# Mutational analysis of a nanobody interface with a PqqD family chaperone

The target is a lasso peptide biosynthesis PqqD family chaperone from Pseudonocardiaceae.

Target sequence: MTLRLAEHVSLTSTADGAVLLDERTSRFWQLNPTGYTVLRTLLDGGDHDQVVGLLQTSSDVDPSQISADIADVVDQLCAAQLVVRR

Starting nanobody, numbered sequentially along the chain: EVQLVESGGGLVQPGGSLRLSCAASGFTSSSPFMAWFRQAPGKEREGVSGILTSDGSTYYADSVKGRFTISSDNAKNTVYLQMNSLRPEDTAVYYCARGELEPISGYLYHAEWYWGKGTLVTVSS

The two are predicted to dock like this:
């Protein structure tokens, strides 16, 4: 799975996670720290297993639930037109 | 009971400056997102600038970068837009907007906007 930010979307790290701005529509979105970790890793060329590994280091959560959470975050970002799958 | 009141609009010559203010009142939570939008006649409303009040991060449309500066005075629940080097294409009604975060999921939130009434800026020789 390969992700890119959608055209005219900017991503800025913050103390509370990250902010995405759609510069064309000026709509604002916020990711919490976990969501930002998922997005940053995938944008940087990481894969699903790397993200699962990162999220497991501080969590008792079952890997299959982490996998489902990752898929949900990516689907929601795509639905909001903030990222594009390749 | 919630209000956003813009002020500072007016008629100005190209190359001139204006400073817009937006005072927020009646909101029960701290201000998470404040933004300025504008709408020129016959065009869609577009974003101009925004500020995230938690850490002061700012955003600007490419068309205004280097000319406009957003700032806030959180103690007064007020945001400002300093507009310099104004051009005729900056002519528009300028709206203040306050974003309330609404969850989409446990990881992602979008801003639901509360809008001010607008203040007219006309840039004309």
């Amino acid at each position: 799975m390969t992700l890119r930010l959608a055209e005219h979307v900017s991503l800025t790290s913050t103390a509370d996670g990250a902010v995405l701005l759609d510069e064309r529509t000026s709509r604002f979105w916020q990711l919490n720290p976990t969501g930002y970790t998922v997005l940053r890793t995938l944008l940087d060329g990481g894969d699903h297993d790397q993200v699962v590994g990162l999220l497991q280091t501080s969590s008792d959560v079952d890997p299959s639930q982490i996998s489902a959470d990752i898929a949900d975050v990516v689907d929601q970002l795509c639905a909001a037109q903030l990222v594009v799958r390749r | 009971e919630v209000q956003l009141v813009e002020s500072g609009g007016g008629l100005v010559q190209p190359g001139g400056s204006l400073r817009l203010s937006c005072a927020a009142s009646g909101f029960t939570s701290s201000s998470p997102f404040m933004a300025w939008f504008r709408q020129a006649p016959g065009k869609e409303r577009e974003g101009v600038s925004g500020i995230l009040t938690s850490d002061g991060s700012t955003y600007y449309a490419d068309s205004v970068k280097g000319r406009f500066t957003i700032s806030s005075d959180n103690a007064k629940n007020t945001v400002y837009l300093q507009m310099n080097s104004l051009r005729p294409e900056d002519t528009a009604v300028y709206y203040c907007a306050r974003g309330e975060l609404e969850p989409i999921s446990g990881y992602l939130y979008h801003a639901e906007w509360y809008w001010g009434k607008g203040t007219l800026v006309t840039v004309s020789s």

All structures and binding outcomes described here are computational predictions rather than measurements.

## CDR3 and the target's helices

The first variant carries the binder mutations Tyr107Trp + His110Arg in CDR3. Tyr107 lies against target Asn32, Thr34, Gly35, Asp69 and Val73 and hydrogen-bonds to Asp69, while His110 rests on target Trp29. The predicted effect is positive, and this becomes the running best. Trp107 gives up the Asp69 bond but reaches target Val38, Leu55 and Ile70, and Arg110 stays on Trp29. Fuller coverage of the nonpolar helical surface may explain the gain, though either mutation could contribute.

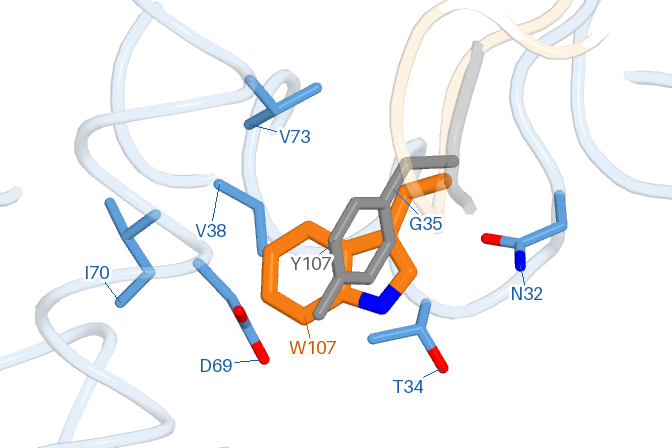
Tyr107Trp near target Asn32, Val38, Asp69, Ile70 and Val73, with the old side chain gray, the new one orange and target residues blue. Each close-up shows one of several predicted models, with close polar atoms joined by dashes; a bond that most other predictions lack is treated as absent in the text.

Asp55Gly + Ser105Gly removes a CDR2 side chain that grazes target Thr14 and Ala15 and a CDR3 side chain that grazes target Asp72, Val73 and Gln76. Predicted binding is essentially unchanged, so the running best stands. Gly55 has no stable contact and Gly105 only brushes Gln76, suggesting that neither original side chain contributes much at this stage.

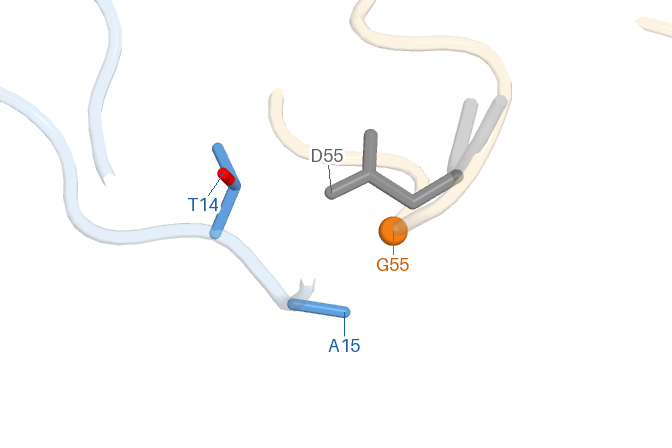
Asp55Gly beside target Thr14 and Ala15.

## The target's strands and neighboring surfaces

In Phe33Val + Leu52Ile, the original CDR1 phenylalanine touches target Val19 and Phe28, and the CDR2 leucine touches target Thr14. The pair is predicted to strengthen binding and becomes the running best. Val33 keeps only Phe28, while Ile52 settles on target Thr12 and Val19. The branched isoleucine may fit the strand surface that the ring vacates.

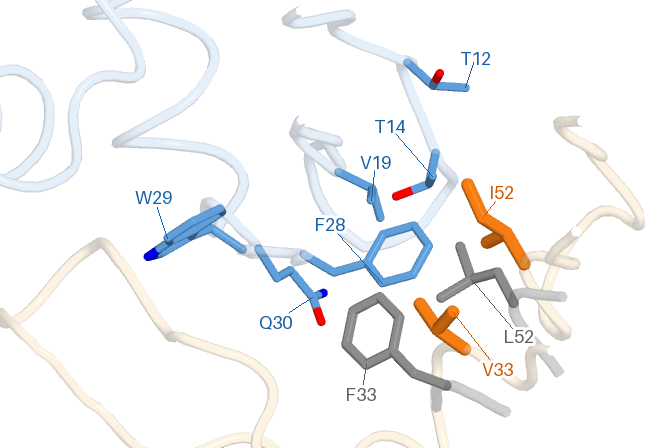
Leu52Ile and Phe33Val with target Thr12, Thr14, Val19 and Phe28.

Ala35Leu + Leu108Phe enlarges a CDR1 residue with no stable target contact and a CDR3 residue nestled among target Trp29, Leu31, Gln76 and Leu77. The variant is computed to be strongly unfavorable and is dropped. No reliable binding pose emerges, so crowding at either site is only a conjecture.

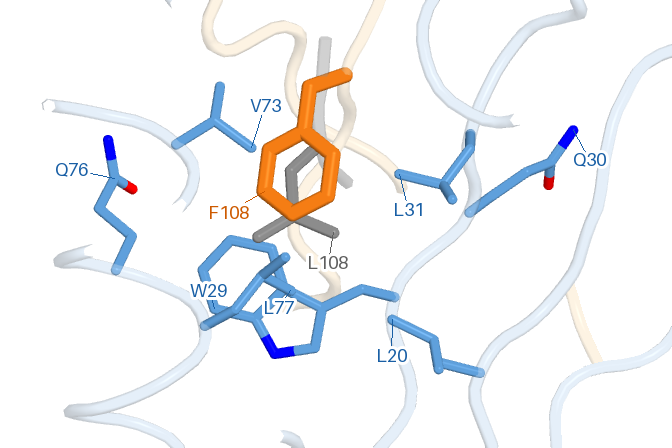
Leu108Phe near target Trp29, Leu31, Gln76 and Leu77.

Leu101Ile + Arg110Lys makes conservative exchanges at CDR3 residues that touch target Gln30 and Trp29, respectively. The predicted effect is neutral, and neither is kept. Ile101 shifts to target Phe28, while Lys110 holds Trp29 but brings its positive charge near target Arg27. Similar chemistry appears to give a comparable fit.

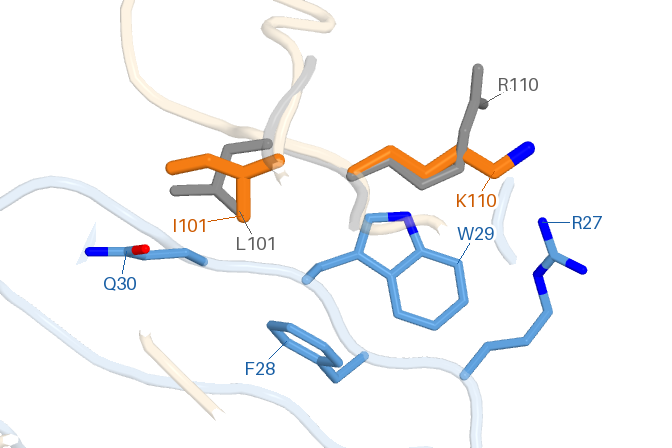
Arg110Lys and Leu101Ile with target Arg27, Phe28, Trp29 and Gln30.

Trp107Leu + Tyr109Phe alters the tryptophan covering the target's helices and the tyrosine lying on target Gln30. Computed binding stays about level, leaving the running best in place. Leu107 touches only target Thr34, Gly35 and Val73, and Phe109 remains on Gln30. Both retain their backbone hydrogen bonds, to target Asn32 and Gln30 respectively. Here, neither the full reach of tryptophan nor the tyrosine hydroxyl seems essential.

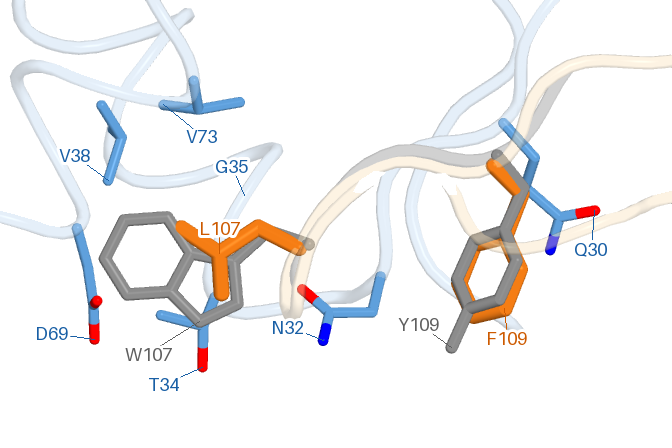
Trp107Leu and Tyr109Phe with target Gln30, Asn32, Thr34, Gly35 and Val73.

Val33Trp + Leu101Ser replaces the binder's contacts with target Phe28 and Gln30, respectively. The combination is predicted to weaken binding and is discarded. Trp33 spreads across target Phe28, Trp29 and Gln30, Ser101 hydrogen-bonds to Gln30, and binder Tyr59 moves from target Leu21 to Thr12. The added contacts may not repay the disturbed packing or the loss of leucine's nonpolar surface.

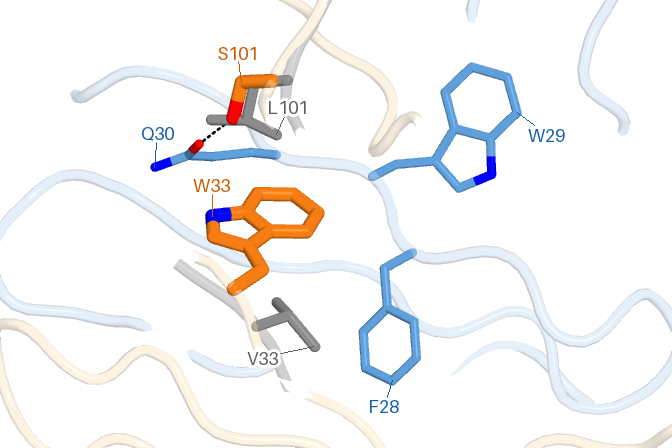
Val33Trp and Leu101Ser with target Phe28, Trp29 and Gln30.

Ile52Ser + Ser105Phe changes the isoleucine on target Thr12 and Val19 and the serine skimming target Asp72, Val73 and Gln76. The predicted effect is strongly negative, and the running best is retained. The complex has no dependable pose. Lost nonpolar packing at 52 and added bulk beside the helix are both possible causes.

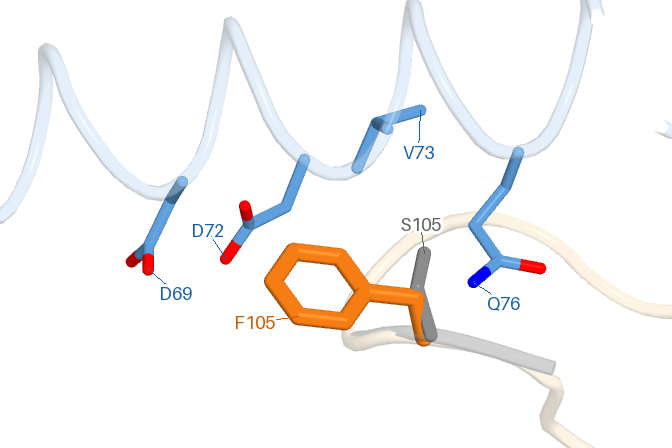
Ser105Phe near target Asp69, Asp72, Val73 and Gln76.

Tyr59Ile + Leu101Phe exchanges a CDR2 ring touching target Leu21 and the CDR3 leucine on target Gln30. This variant is predicted to strengthen binding greatly and becomes the running best. Ile59 sits among target Ser10, Thr12, Val19, Leu20, Leu21 and Phe28, while Phe101 covers target Trp29 and Gln30. Binder Ala35 and Phe37 now meet Phe28, and binder Ser57 meets target Thr14. Binder Val33, Ile104 and Trp107 lose target Phe28, Gln76 and Leu55, respectively. The compact isoleucine may let the nanobody sit closer to the strands, although its share cannot be separated from that of Phe101.

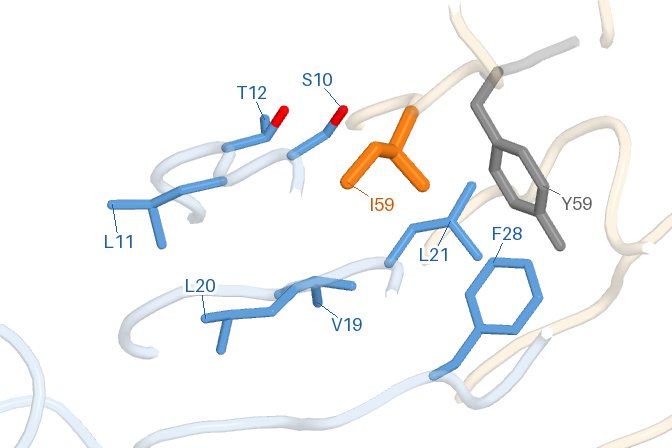
Tyr59Ile with target Ser10, Thr12, Val19, Leu20, Leu21 and Phe28.

Ile59Tyr + Trp107Tyr restores the starting residues at that strand patch and on the target's helices. The reversion is computed to be strongly unfavorable and is not kept. Tyr59 misses target Ser10, Val19 and Leu20, and Tyr107 regains the bond to target Asp69 but misses Val38 and Ile70. In CDR2, the hydrogen bonds from binder Ser54 to target Asp16 and binder Asp55 to the target Ala15 backbone disappear. Poorer nonpolar fit probably outweighs the recovered bond.

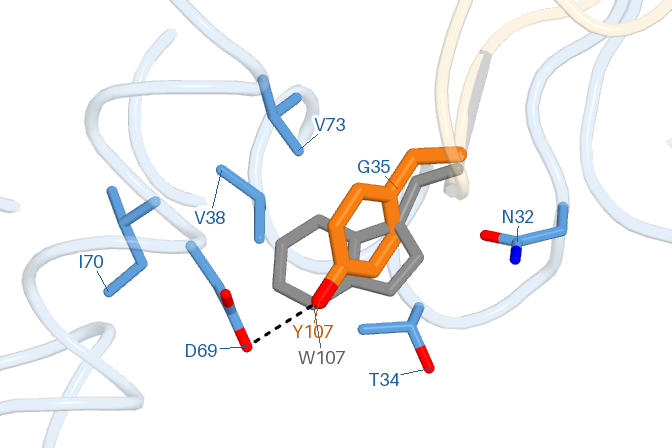
Trp107Tyr with target Asn32, Val38, Asp69, Ile70 and Val73.

## The strand edge and the CDR2 contact loop

Tyr109Val + Arg110Gly shortens the tyrosine paired with target Gln30 and removes the arginine side chain, which now lies on target Arg27 and Trp29 despite the like charge of Arg27. A large weakening of binding is predicted, so the running best remains. No credible pose is found. Lost packing and glycine's flexibility might destabilize the CDR3 segment that runs along the target strand.

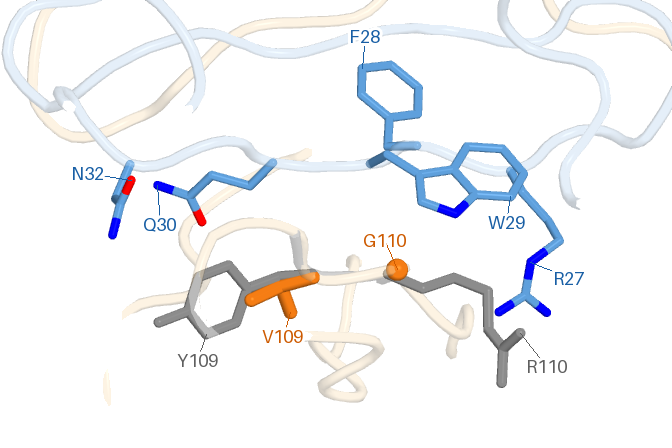
Tyr109Val and Arg110Gly near target Arg27, Trp29 and Gln30.

Ile52Thr + Asp55Tyr replaces the isoleucine on target Val19 and the aspartate bonded to the backbone of target Ala15. The predicted effect is strongly negative, and the pair is set aside. Thr52 only brushes target Thr14 and Val19. Tyr55 packs against Ala15 and hydrogen-bonds to target Asp16, but binder Ser54 loses its own Asp16 bond and binder Ile59 leaves Val19. The new bond apparently cannot offset the looser fit around Val19.

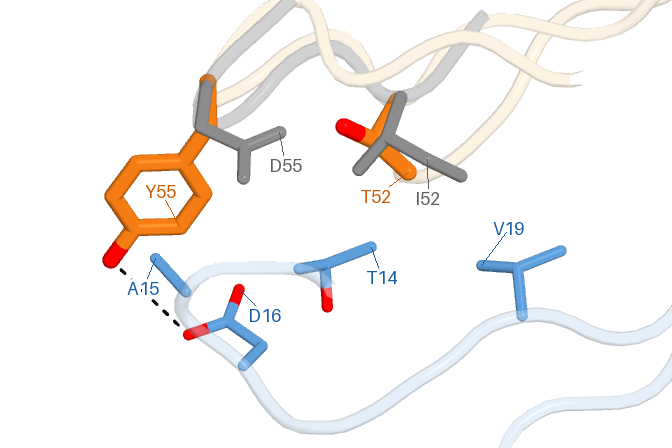
Asp55Tyr and Ile52Thr with target Thr14, Ala15, Asp16 and Val19.

## The aromatic contacts of CDR3

Trp107Tyr + Trp113Asp replaces the tryptophans on the target's helices and on target Phe28. The variant is computed to be strongly unfavorable and is dropped. Tyr107 bonds to target Asp69 but loses Gly35, Val38 and Ile70, while Asp113 merely grazes target Ser26. Binder Ser54 again loses its bond. Exchanging the ring beside Phe28 for a charge plausibly adds to the cost of reduced helical packing.

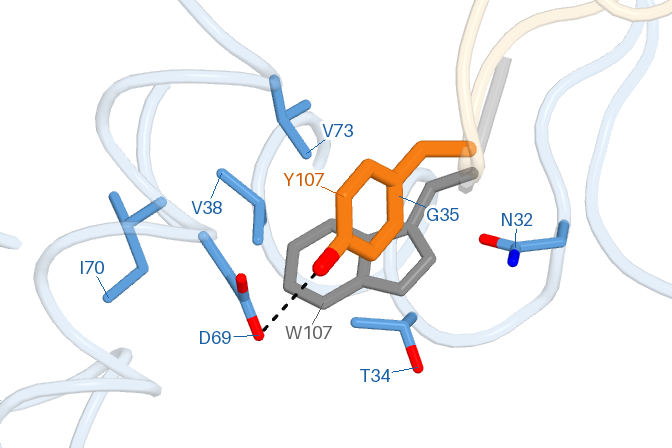
Trp107Tyr with target Asn32, Gly35, Val38, Asp69 and Ile70.

Phe101Tyr + Ala111Thr adds hydroxyl groups to the ring on target Trp29 and Gln30 and to the residue that packs and pairs its backbone with target Phe28. Binding is predicted to weaken, and neither mutation is retained. Tyr101 keeps only Gln30, while Thr111 adds a hydrogen bond to the Phe28 backbone. That bond may not cover the cost of removing water from the new polar groups.

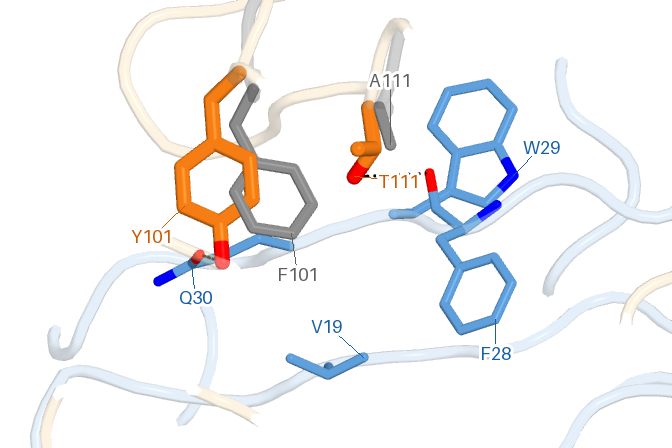
Phe101Tyr and Ala111Thr with target Phe28, Trp29 and Gln30.

Asp55Ile + Phe101Tyr combines the same ring substitution with replacement of the aspartate bonded to target Ala15. The predicted effect is strongly negative, leaving the running best unchanged. Tyr101 keeps both Trp29 and Gln30 this time, so lost ring contacts do not explain the result. Ile55 touches target Thr14, and the bonds to target Ala15 and Asp16 are gone. Position 55, which seemed dispensable earlier, may matter once CDR2 is anchored to this loop.

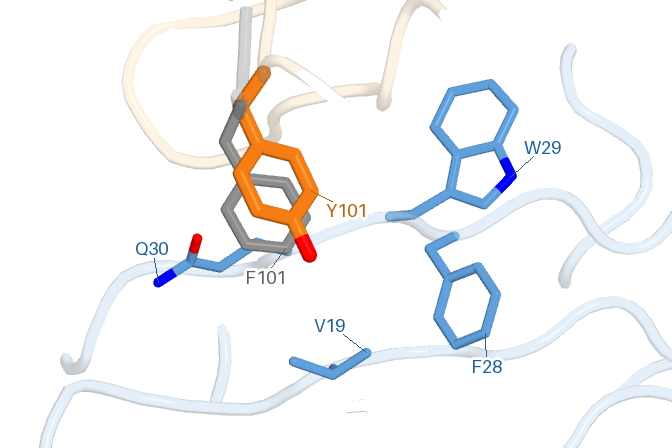
Phe101Tyr with target Val19, Phe28, Trp29 and Gln30.

Trp107Ser + Leu108Phe alters the helix-covering tryptophan and the leucine among target Trp29, Leu31, Gln76 and Leu77. It is computed to be unfavorable and is not adopted. Ser107 hydrogen-bonds to target Asn32 but abandons the helices, the likelier source of the loss. Phe108 keeps the leucine's partners and adds target Ala80 and Leu82. Its fit here casts suspicion on Ala35Leu for the earlier loss of pose, although the backgrounds differ.

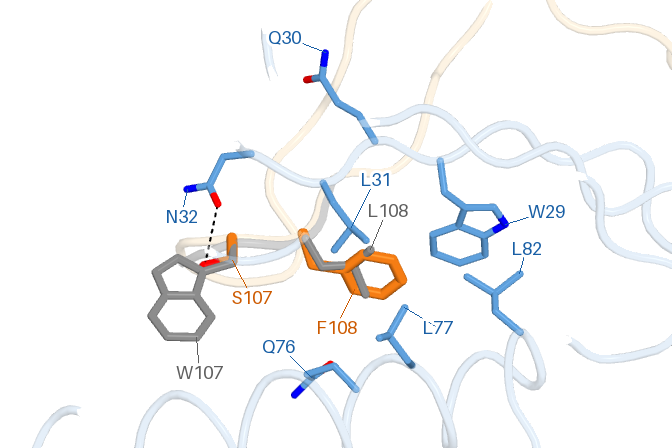
Trp107Ser and Leu108Phe with target Trp29, Leu31, Asn32, Leu77 and Leu82.

Tyr109Asn + Arg110Gln puts amides in place of the ring on target Gln30 and the arginine on target Arg27 and Trp29. The pair is predicted to weaken binding and is discarded. Asn109 retains the backbone pairing and adds a hydrogen bond to Gln30, while Gln110 touches only Trp29. Binder Trp107 gains a bond to target Asp72, but binder Ser54 loses its bond. Lost packing seems to outweigh the new bonds and any relief of charge repulsion.

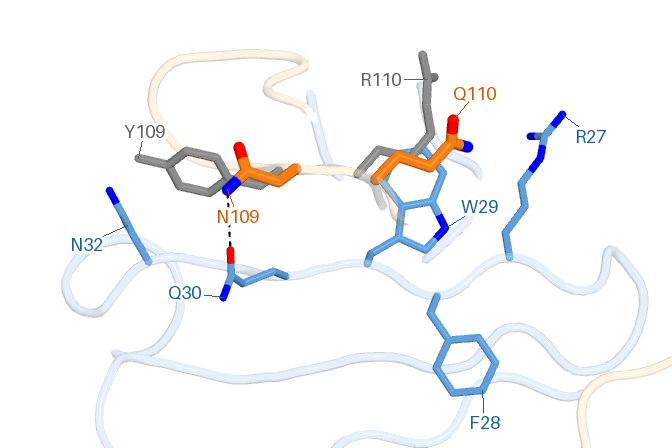
Tyr109Asn and Arg110Gln with target Arg27, Trp29 and Gln30.

## What the predictions favor at this interface

The overall best design carries Phe33Val + Leu52Ile + Tyr59Ile + Leu101Phe + Tyr107Trp + His110Arg. It has a confidently modelled interface and is predicted to bind much more strongly than the starting nanobody.

Its sequence is: EVQLVESGGGLVQPGGSLRLSCAASGFTSSSPVMAWFRQAPGKEREGVSGIITSDGSTIYADSVKGRFTISSDNAKNTVYLQMNSLRPEDTAVYYCARGEFEPISGWLYRAEWYWGKGTLVTVSS

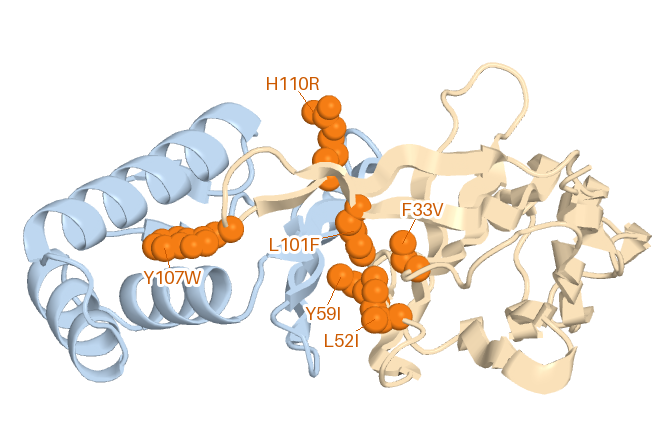
The final complex, with the target pale blue, the binder pale orange and side chains that differ from the start shown as orange spheres.

The predictions favor a CDR3 whose backbone pairs with target Asn32, Gln30 and Phe28 through binder positions 107, 109 and 111, with nonpolar packing on either side. Toward the helices, they favor tryptophan at 107, although leucine is tolerated in an earlier background, and a hydrophobic residue such as leucine at 108. On the strands, they favor compact isoleucines at binder 52 and 59 over target Val19, phenylalanine at 101, an aromatic ring at 109, arginine or lysine at 110, and tryptophan at 113 against target Phe28. Binder Ser54 and Asp55 supply polar anchors to target Asp16 and Ala15.

The predictions disfavor variants with polar replacements at binder 52, 101 or 113, small residues at 109 and 110, or added bulk at 33, 35 or 105. Because every mutation is tested in a pair, these assignments remain inferences. The most consistent lesson is that a new hydrogen bond is not predicted to compensate for lost nonpolar fit against this target.